# Substitutions in a minibinder against a short chain dehydrogenase

The target is a short chain dehydrogenase from leotiomyceta.

Target sequence: MSVSIETTKVPTAPNTSQPVLMGQKARMPEFSLAGKVVLVSGAARGLGLTQAEALLEAGAKVYALDRLEEPAAEFAEIQQRAKELGTELHYRRIDVRDTELLNSVIEDIANTEGRMDGLVAAAGIQQETTALEYSAKDANTMFEVNVTGVFMTAQAVAKQMIRFGNGGSIALIASMSGTIANKGLICPAYNASKAAVIQLGRNLAMEWGQYNIRVNTISPGYIVTAMVEKLFVDFPERRDQWPKENMLGRLSRPEEYRGAAVFLLSDASSFMTGSDLRMDGGHAAW

Starting binder: SDEEDARELLRALGFDADEVTEEEVREFMEELIDNLASEEDKERAREIQEDLEEQLADRRENGSSTFRLRSGSVEEHRAFLERIIKALINI

Structure prediction before any mutation:
């Protein structure tokens, strides 16, 4: 850690207040999101909500966007905890495919807050279907949500960052599946969509650097959400097979991606843009 | 039996088939459906959801249920649920 220490003085008076303790003074200020307004799409539950919670804990005010009419039951608990932390969690129902409403909702947020600082674009859908049986309609739905919806959300947020002149940071949730084909999971349109998101991130980073807007992707590996964990109750052999595909010999949990969200949206990553942060337990590297 | 078929599907969803409520099934299935791209898969999942909710409501009100699953065998429904939930490890 590089902390600027401007003083050469050893404390000369016994300081009954606070000794300077190496490491204990290190709330790393570059990781703070205090005073920042950030949005998380796909945040009614699951990975998006987990990332929203981390951003709240880093001090951000968070707007969770999702197409669900009601967020998960745990959302209200996180909302109450946000108040205890001195910030707020808000919910806005929006389908990322509705570009006109998406722009107006995000503009209203920026008008209310007087700023726009960050986005985690975590909205997405999935389908397992063989390439030979895949319909064009289903493939286009996949691209409409996972690519166009992500792009339009990032666009709407960037417009407000530029309008208020504060710059910011955008993290797009891609996948290791944007880089590799998955052995045993047959998701051709999903994989193509996540490759598109990785490349989209590079292009947006190139165009928006002039506005002090950074754009990066997070590429998770396999994640055991509560929903997927229920699958293992009845099918324990998958519990044994899937971990072996990762160098770490295990699967991930949603909370393991919390730090990446904070890192990418904060000043801790101030020189990082156009990059893909792959967090896949080594899956794609061997 | 029809009731045992429904219990098997509830267990495949990871529930305690004797304790689960229709509200818990609804919440789980709505989240599952929200992650799906295919309209055909969404409609099939909604049908299973409705059937399971009706079966559970019957059991709560009457102590048992004779409700039948709308289409397909329990094995086909189980394989379907496995496929759509399995894919969600890769999000």
């Amino acid at each position: 850690m590089s902390v600027s220490i401007e003083t050469t003085k050893v404390p000369t008076a016994p300081n009954t207040s606070q000794p300077v303790l190496m490491g204990q003074k290190a709330r790393m200020p570059e990781f703070s999101l205090a005073g920042k307004v950030v949005l998380v799409s796909g945040a009614a539950r699951g990975l998006g909500l987990t990332q929203a919670e981390a951003l709240l804990e880093a001090g951000a005010k968070v707007y969770a966007l999702d197409r669900l009419e009601e967020p998960a039951a745990e959302f209200a608990e996180i909302q109450q905890r946000a108040k205890e932390l001195g910030t707020e969690l808000h919910y806005r129902r929006i389908d990322v495919r509705d570009t006109e409403l998406l722009n107006s909702v995000i503009e209203d947020i920026a008008n209310t807050e007087g700023r726009m600082d960050g986005l985690v674009a975590a909205a997405g859908i999935q389908q397992e279907t063989t390439a030979l049986e895949y319909s064009a309609k289903d493939a286009n739905t996949m691209f409409e949500v996972n690519v166009t919806g992500v792009f339009m959300t990032a666009q709407a947020v960037a417009k407000q960052m530029i309008r208020f002149g504060n710059g910011g940071s955008i993290a797009l949730i891609a996948s290791m599946s944007g880089t590799i084909a998955n052995k045993g999971l047959i998701c051709p349109a999903y994989n193509a969509s996540k490759a598109a998101v990785i490349q989209l991130g590079r292009n947006l980073a190139m165009e928006w650097g002039q506005y002090n807007i950074r754009v990066n992707t997070i590429s998770p590996g396999y994640i055991v959400t509560a929903m997927v964990e229920k699958l293992f109750v009845d099918f324990p052999e998958r519990r044994d097979q899937w971990p072996k595909e990762n160098m770490l010999g295990r699967l991930s949990r949603p909370e393991e991606y919390r730090g990446a969200a904070v890192f990418l949206l904060s000043d801790a990553s101030s020189f990082m843009t156009g990059s893909d942060l792959r967090m896949d337990g080594g899956h794609a590297a061997w | 039996s029809d009731e045992e078929d429904a219990r098997e599907l509830l267990r495949a969803l990871g529930f305690d088939a004797d304790e689960v409520t229709e509200e818990e099934v609804r919440e789980f299935m709505e989240e599952l459906i929200d992650n799906l791209a295919s309209e055909e898969d969404k409609e099939r999942a909604r049908e299973i959801q409705e059937d399971l909710e009706e079966q559970l409501a019957d059991r709560r009100e009457n102590g048992s249920s004779t409700f039948r699953l709308r289409s397909g065998s329990v094995e086909e429904h189980r394989a379907f649920l496995e496929r759509i939930i399995k894919a969600l490890i890769n999000i």

All structures are computer models, and the binding outcomes are predicted from them rather than measured.

## Asparagine 90 to alanine

Binder Asn90, in the C-terminal loop, hydrogen-bonds to target Ser175, Ser177 and Asn182, and through its backbone to Gln126 and Tyr190. With alanine here, the candidate is predicted to bind worse than the starting design, which remains the running best. Only the bond to target Tyr190 survives, suggesting that this polar pocket needs the amide.

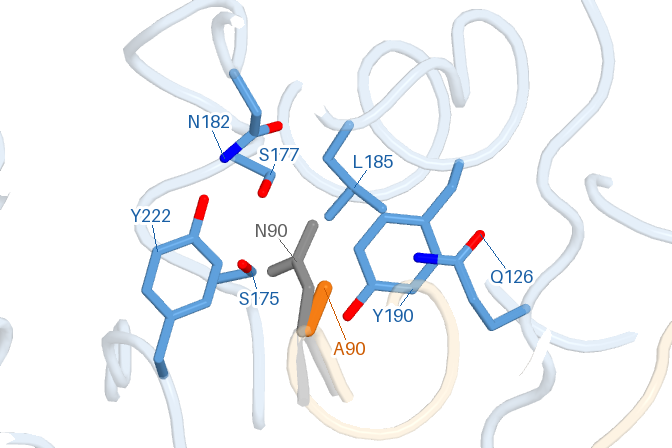
Asparagine 90 (gray) to alanine (orange), with target residues in blue, including Ser175, Ser177 and Asn182. Throughout, dashed lines are the polar contacts of just the one model drawn; the text follows the consensus of the predictions, so the two can differ.

## Leucine 81 to phenylalanine

Binder Leu81, in helix 4, has no steady target contact. The phenylalanine candidate is predicted to bind better and becomes the running best. Its ring packs against target Phe235, while binder Ala12, Gly14 and Phe28 gain contacts with target Asp234, Lys230 and Leu231, respectively. The larger side chain probably helps seat the binder along this stretch.

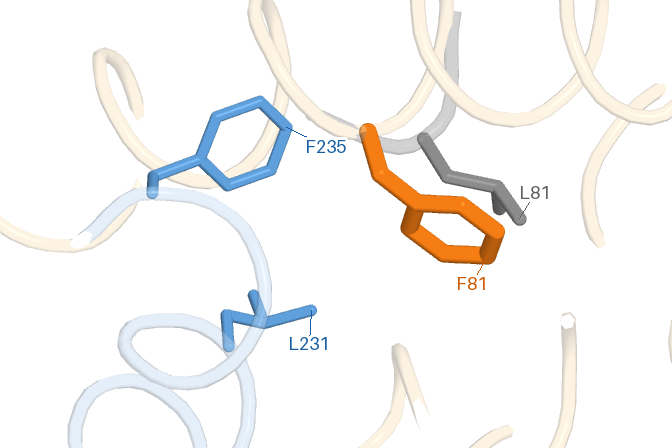
Leucine 81 to phenylalanine, beside target Leu231 and Phe235.

## Alanine 87 to glutamate

In helix 4, binder Ala87 rests against target Gln126. Glutamate is predicted to bind worse. It reaches target Gln127 and Glu128, but binder Asp34 loses its salt bridge to target Arg67, and binder Asn35 its backbone bond to target Gln126. The longer side chain may disturb the neighboring fit.

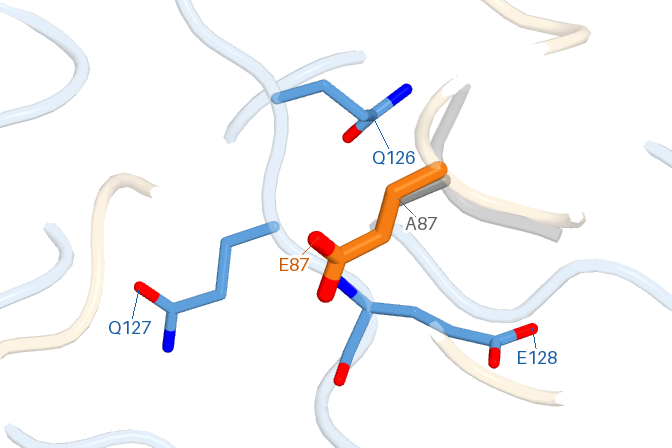
Alanine 87 to glutamate, beside target Gln126, Gln127 and Glu128.

## Alanine 87 to serine

Serine next replaces the same alanine against target Gln126. Predicted binding is far worse. That contact persists, and the small shifts elsewhere hardly explain the drop; serine's lower helix propensity may contribute.

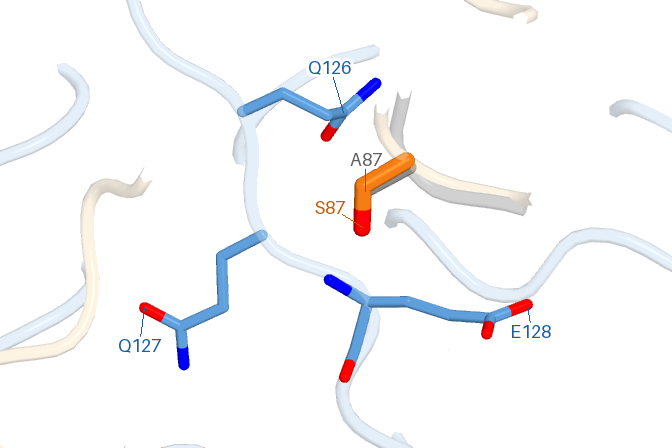
Alanine 87 to serine, with target Gln126, Gln127 and Glu128.

## Isoleucine 85 to lysine

Binder Ile85, also in helix 4, packs among target Leu231, Phe232, Phe235 and Trp242. This candidate is predicted to bind far worse, and no reliable bound arrangement emerges. Burying a charge among these hydrophobic residues is the likely cost.

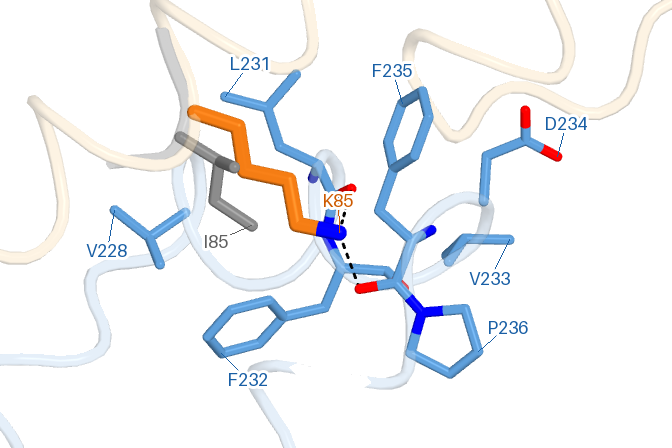
Isoleucine 85 to lysine, near target Leu231, Phe232 and Phe235.

## Asparagine 35 to valine, alanine 87 to serine and asparagine 90 to alanine

Binder Asn35, in helix 2, shares a backbone hydrogen bond with target Gln126, which binder Ala87 also touches; binder Asn90 bonds to target Ser177 and Asn182. The combination is predicted to bind far worse. Val35 keeps its bond and Ser87 adds one to the backbone of target Glu128, but Ala90 loses the side-chain bonds. The result agrees with the separate substitutions at 87 and 90.

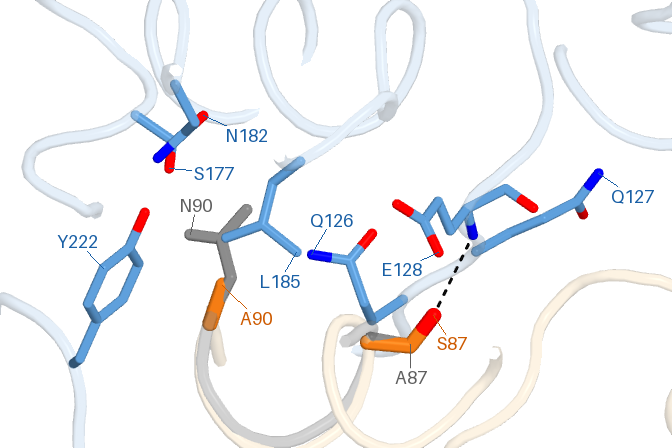
Asparagine 90 to alanine and alanine 87 to serine, near target Gln126, Glu128, Ser177 and Asn182.

## Isoleucine 33 to methionine

Binder Ile33, in helix 2, only grazes target Arg67. Methionine is predicted to bind better and joins the running best. Its contact is equally marginal, so the interface does not explain the gain.

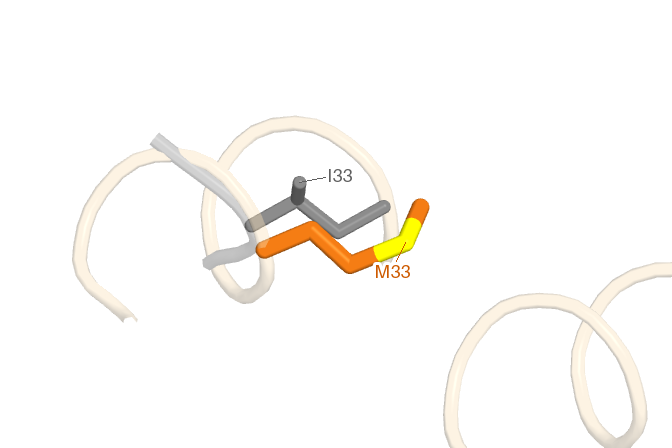
Isoleucine 33 to methionine, with no target residue close enough to draw.

## Asparagine 35 to valine

Binder Asn35, whose backbone pairs with target Gln126, now changes alone. The prediction is for worse binding. Valine keeps that bond and touches target Met227, which binder Glu31 no longer reaches. A branched side chain may sit awkwardly at this end of the helix.

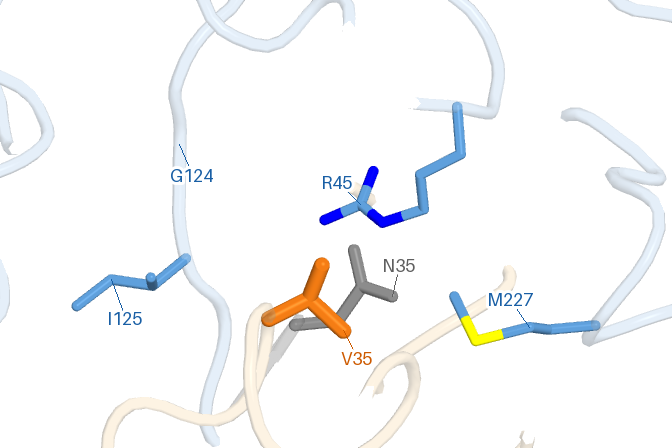
Asparagine 35 to valine, near target Arg45, Ile125 and Met227.

## Asparagine 35 to valine, alanine 37 to isoleucine and isoleucine 85 to leucine

Binder Asn35 and the loop residue Ala37 both bond to the backbone of target Gln126, Ala37 also touches target Ile125, and binder Ile85 occupies the hydrophobic patch. Together, the substitutions are predicted to bind worse. Ile37 spreads toward target Asp138, Thr141 and Met142 but loses its backbone bond, while Leu85 adds target Val228 and Arg238. The lost bond may matter, although valine 35 is already unfavorable alone.

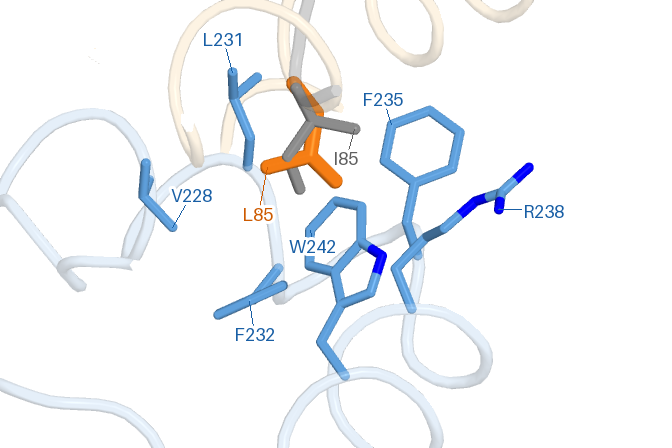
Isoleucine 85 to leucine, among target Val228, Leu231, Phe232, Phe235, Arg238 and Trp242.

## Alanine 37 to glycine

Binder Ala37 touches target Ile125 and bonds to the backbone of target Gln126. With glycine, predicted binding is about the same, and the running best stands. The packing disappears but the bond remains, suggesting that the backbone matters more here than the methyl group.

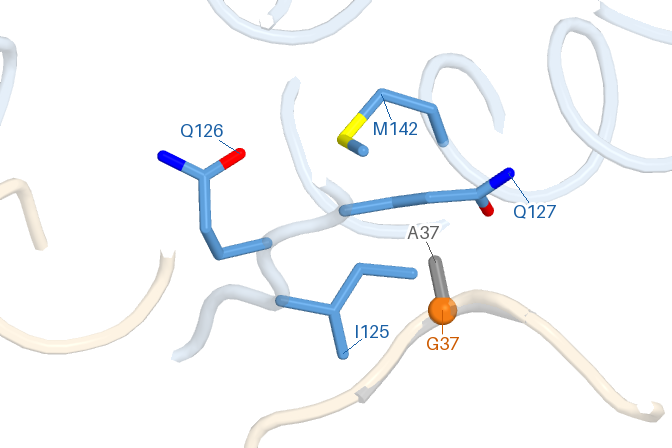
Alanine 37 to glycine, beside target Ile125 and Gln126.

## Asparagine 35 to valine, alanine 79 to glutamate and isoleucine 85 to leucine

Binder Asn35 pairs with target Gln126, Ala79 in helix 4 has no steady target contact, and Ile85 lies in the hydrophobic patch. The candidate is predicted to bind about as well as the running best and is not carried forward. Val35 keeps its bond, Glu79 stays clear of the target, and Leu85 again broadens its packing. Either of the latter two might offset the valine.

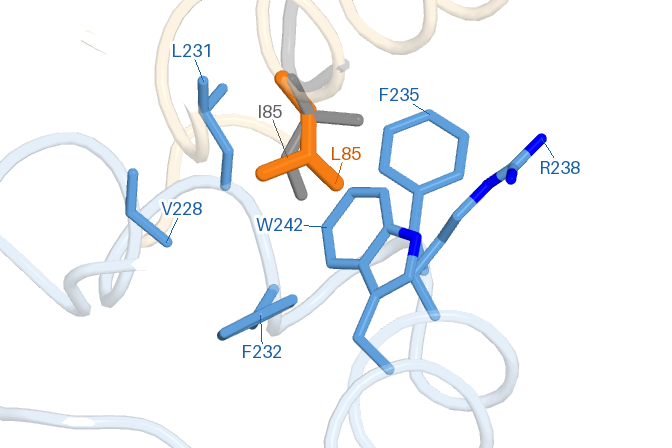
Isoleucine 85 to leucine, with target Val228, Phe232, Phe235 and Trp242.

## Glutamine 55 to glycine, valine 74 to leucine and isoleucine 85 to leucine

Binder Gln55 in helix 3 and Val74 in helix 4 lack steady target contacts, whereas Ile85 touches target Leu231, Phe232, Phe235 and Trp242. This candidate is predicted to bind better, and all three substitutions enter the running best. Only Leu85 meets the target, adding Val228 and Arg238, while binder Phe81 loses contact with target Phe235. Leucine may fill the patch more fully, but no candidate isolates its effect.

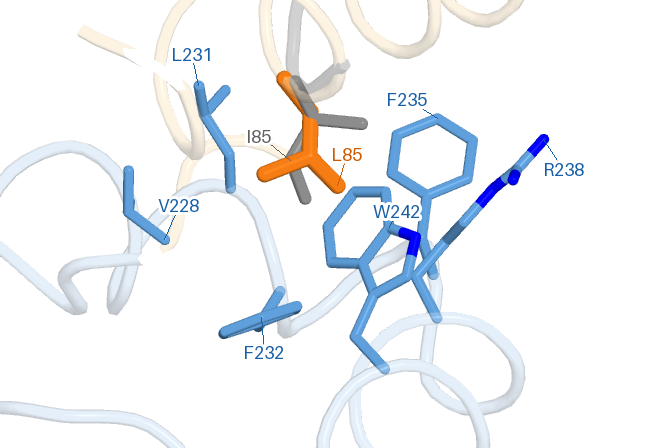
Isoleucine 85 to leucine, near target Val228, Leu231, Phe235 and Arg238.

## Glutamate 27 to arginine, leucine 36 to phenylalanine and isoleucine 89 to valine

Binder Glu27, in helix 2, has no steady target contact, and the loop residue Leu36 brushes target Ile125 and Gln126. Binder Ile89, in helix 4, packs against target Tyr222 and Trp242 and bonds to the backbone of Ile223. Far worse binding is predicted. Arg27 and Phe36 make only glancing contacts, and Val89 keeps its partners and adds target Val228, leaving the drop unexplained.

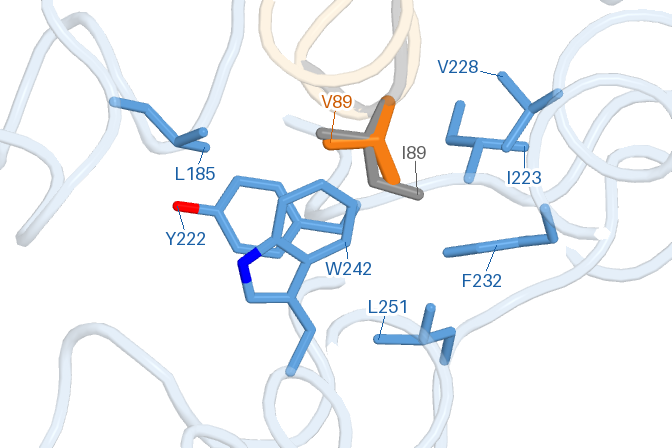
Isoleucine 89 to valine, near target Tyr222, Ile223, Val228 and Trp242.

## Phenylalanine 28 to leucine, aspartate 34 to asparagine and leucine 36 to alanine

In helix 2, binder Phe28 covers target Met227, Lys230 and Leu231, and Asp34 forms a salt bridge with target Arg67; binder Leu36 skims target Ile125 and Gln126. The trio is predicted to bind far worse. Leu28 retains only target Met227, Asn34 only target Leu68, and Ala36 no steady contact. Lost packing and lost charge pairing could both contribute.

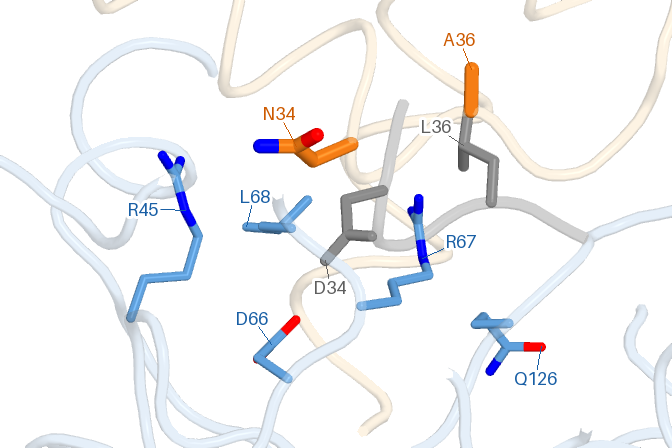
Aspartate 34 to asparagine and leucine 36 to alanine, near target Arg67, Leu68 and Gln126.

## Phenylalanine 81 to methionine

In the running best, binder Phe81 leans on target Leu231. Methionine is predicted to bind worse. It touches target Phe235 instead, so reaching that residue seems insufficient; a rigid ring may suit the position better than a flexible chain.

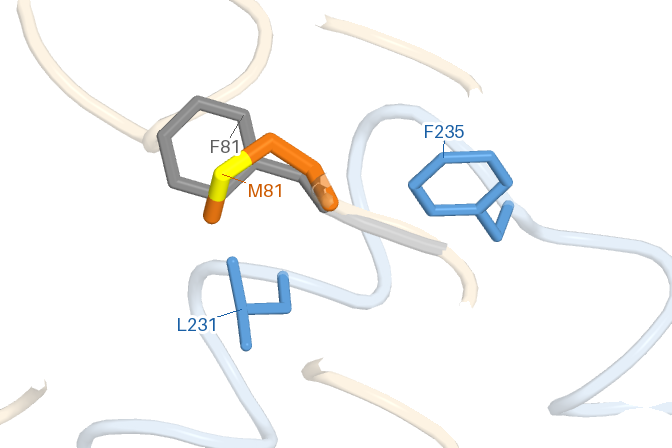
Phenylalanine 81 to methionine, beside target Leu231 and Phe235.

## Alanine 37 to serine, lysine 86 to arginine and alanine 87 to leucine

Binder Ala37 and Ala87 contact target Gln126, while Lys86 in helix 4 forms a salt bridge with target Glu128 and packs against Leu185, Arg238 and Trp242. Binding is predicted to be far worse. Ser37 keeps its contacts, Arg86 keeps the bridge but loses target Trp242, and Leu87 extends to target Gln127. Position 87 is a plausible cause, given its earlier sensitivity, but the effects cannot be separated.

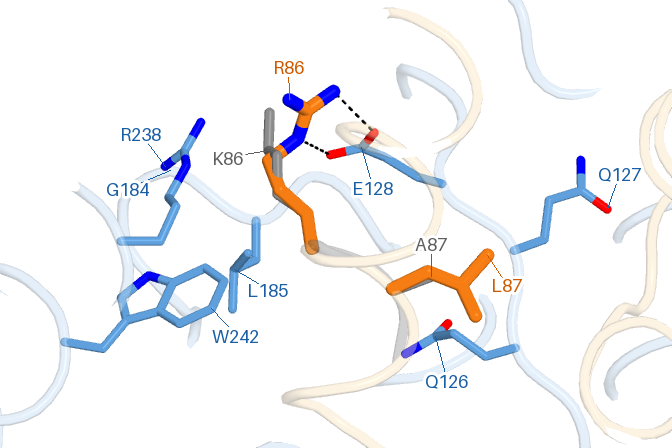
Lysine 86 to arginine and alanine 87 to leucine, near target Gln126, Glu128 and Trp242.

## Phenylalanine 28 to alanine

Binder Phe28 lies across target Met227, Lys230 and Leu231. The alanine candidate is predicted to bind far worse. It makes no steady target contact, and binder Gly14 and Lys86 lose their links to target Lys230 and Glu128, respectively. The ring probably anchors this side of the interface.

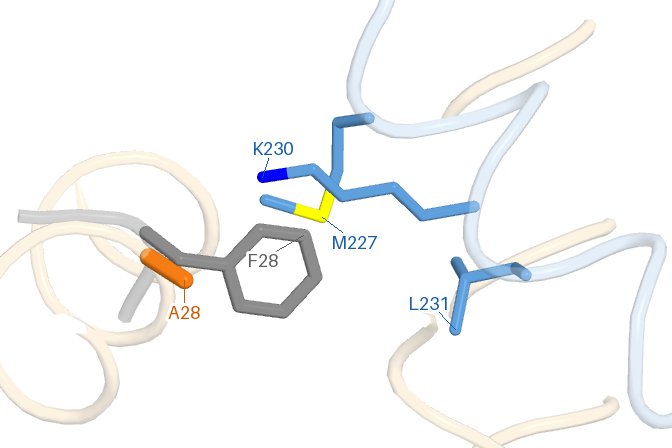
Phenylalanine 28 to alanine, beside target Met227, Lys230 and Leu231.

## The final design and what the target favors

The overall best design carries isoleucine 33 to methionine, glutamine 55 to glycine, valine 74 to leucine, leucine 81 to phenylalanine and isoleucine 85 to leucine. It is predicted to bind far better than the starting design, with a confidently modeled interface.

Final binder: SDEEDARELLRALGFDADEVTEEEVREFMEELMDNLASEEDKERAREIQEDLEEGLADRRENGSSTFRLRSGSLEEHRAFFERILKALINI

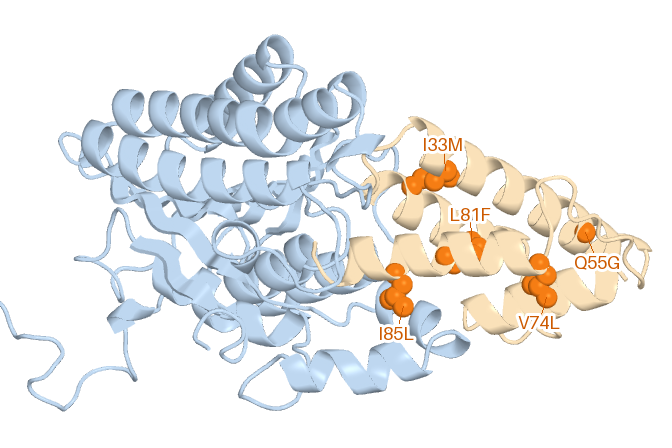
The final complex, with the target pale blue, the binder pale orange and the substituted side chains as orange spheres.

The predictions favor hydrophobic packing along the target surface from Met227 to Trp242, with phenylalanine at binder positions 28 and 81 and leucine or isoleucine at 85. They also favor asparagine at 90 for target Ser177 and Asn182, and alanine at 87, asparagine at 35 and a small residue at 37 around target Gln126. Methionine at 33 is preferred for reasons the contacts do not reveal. Binder Asp34 and Lys86, which pair with target Arg67 and Glu128, and binder Ile89 appear worth keeping, although they change only in combinations.

The predictions weigh against placing a charge at 85, removing the ring at 28 or the amide at 90, and replacing the alanine at 87. Added contacts alone do not ensure better predicted binding, especially when they come at the expense of existing hydrogen bonds or salt bridges.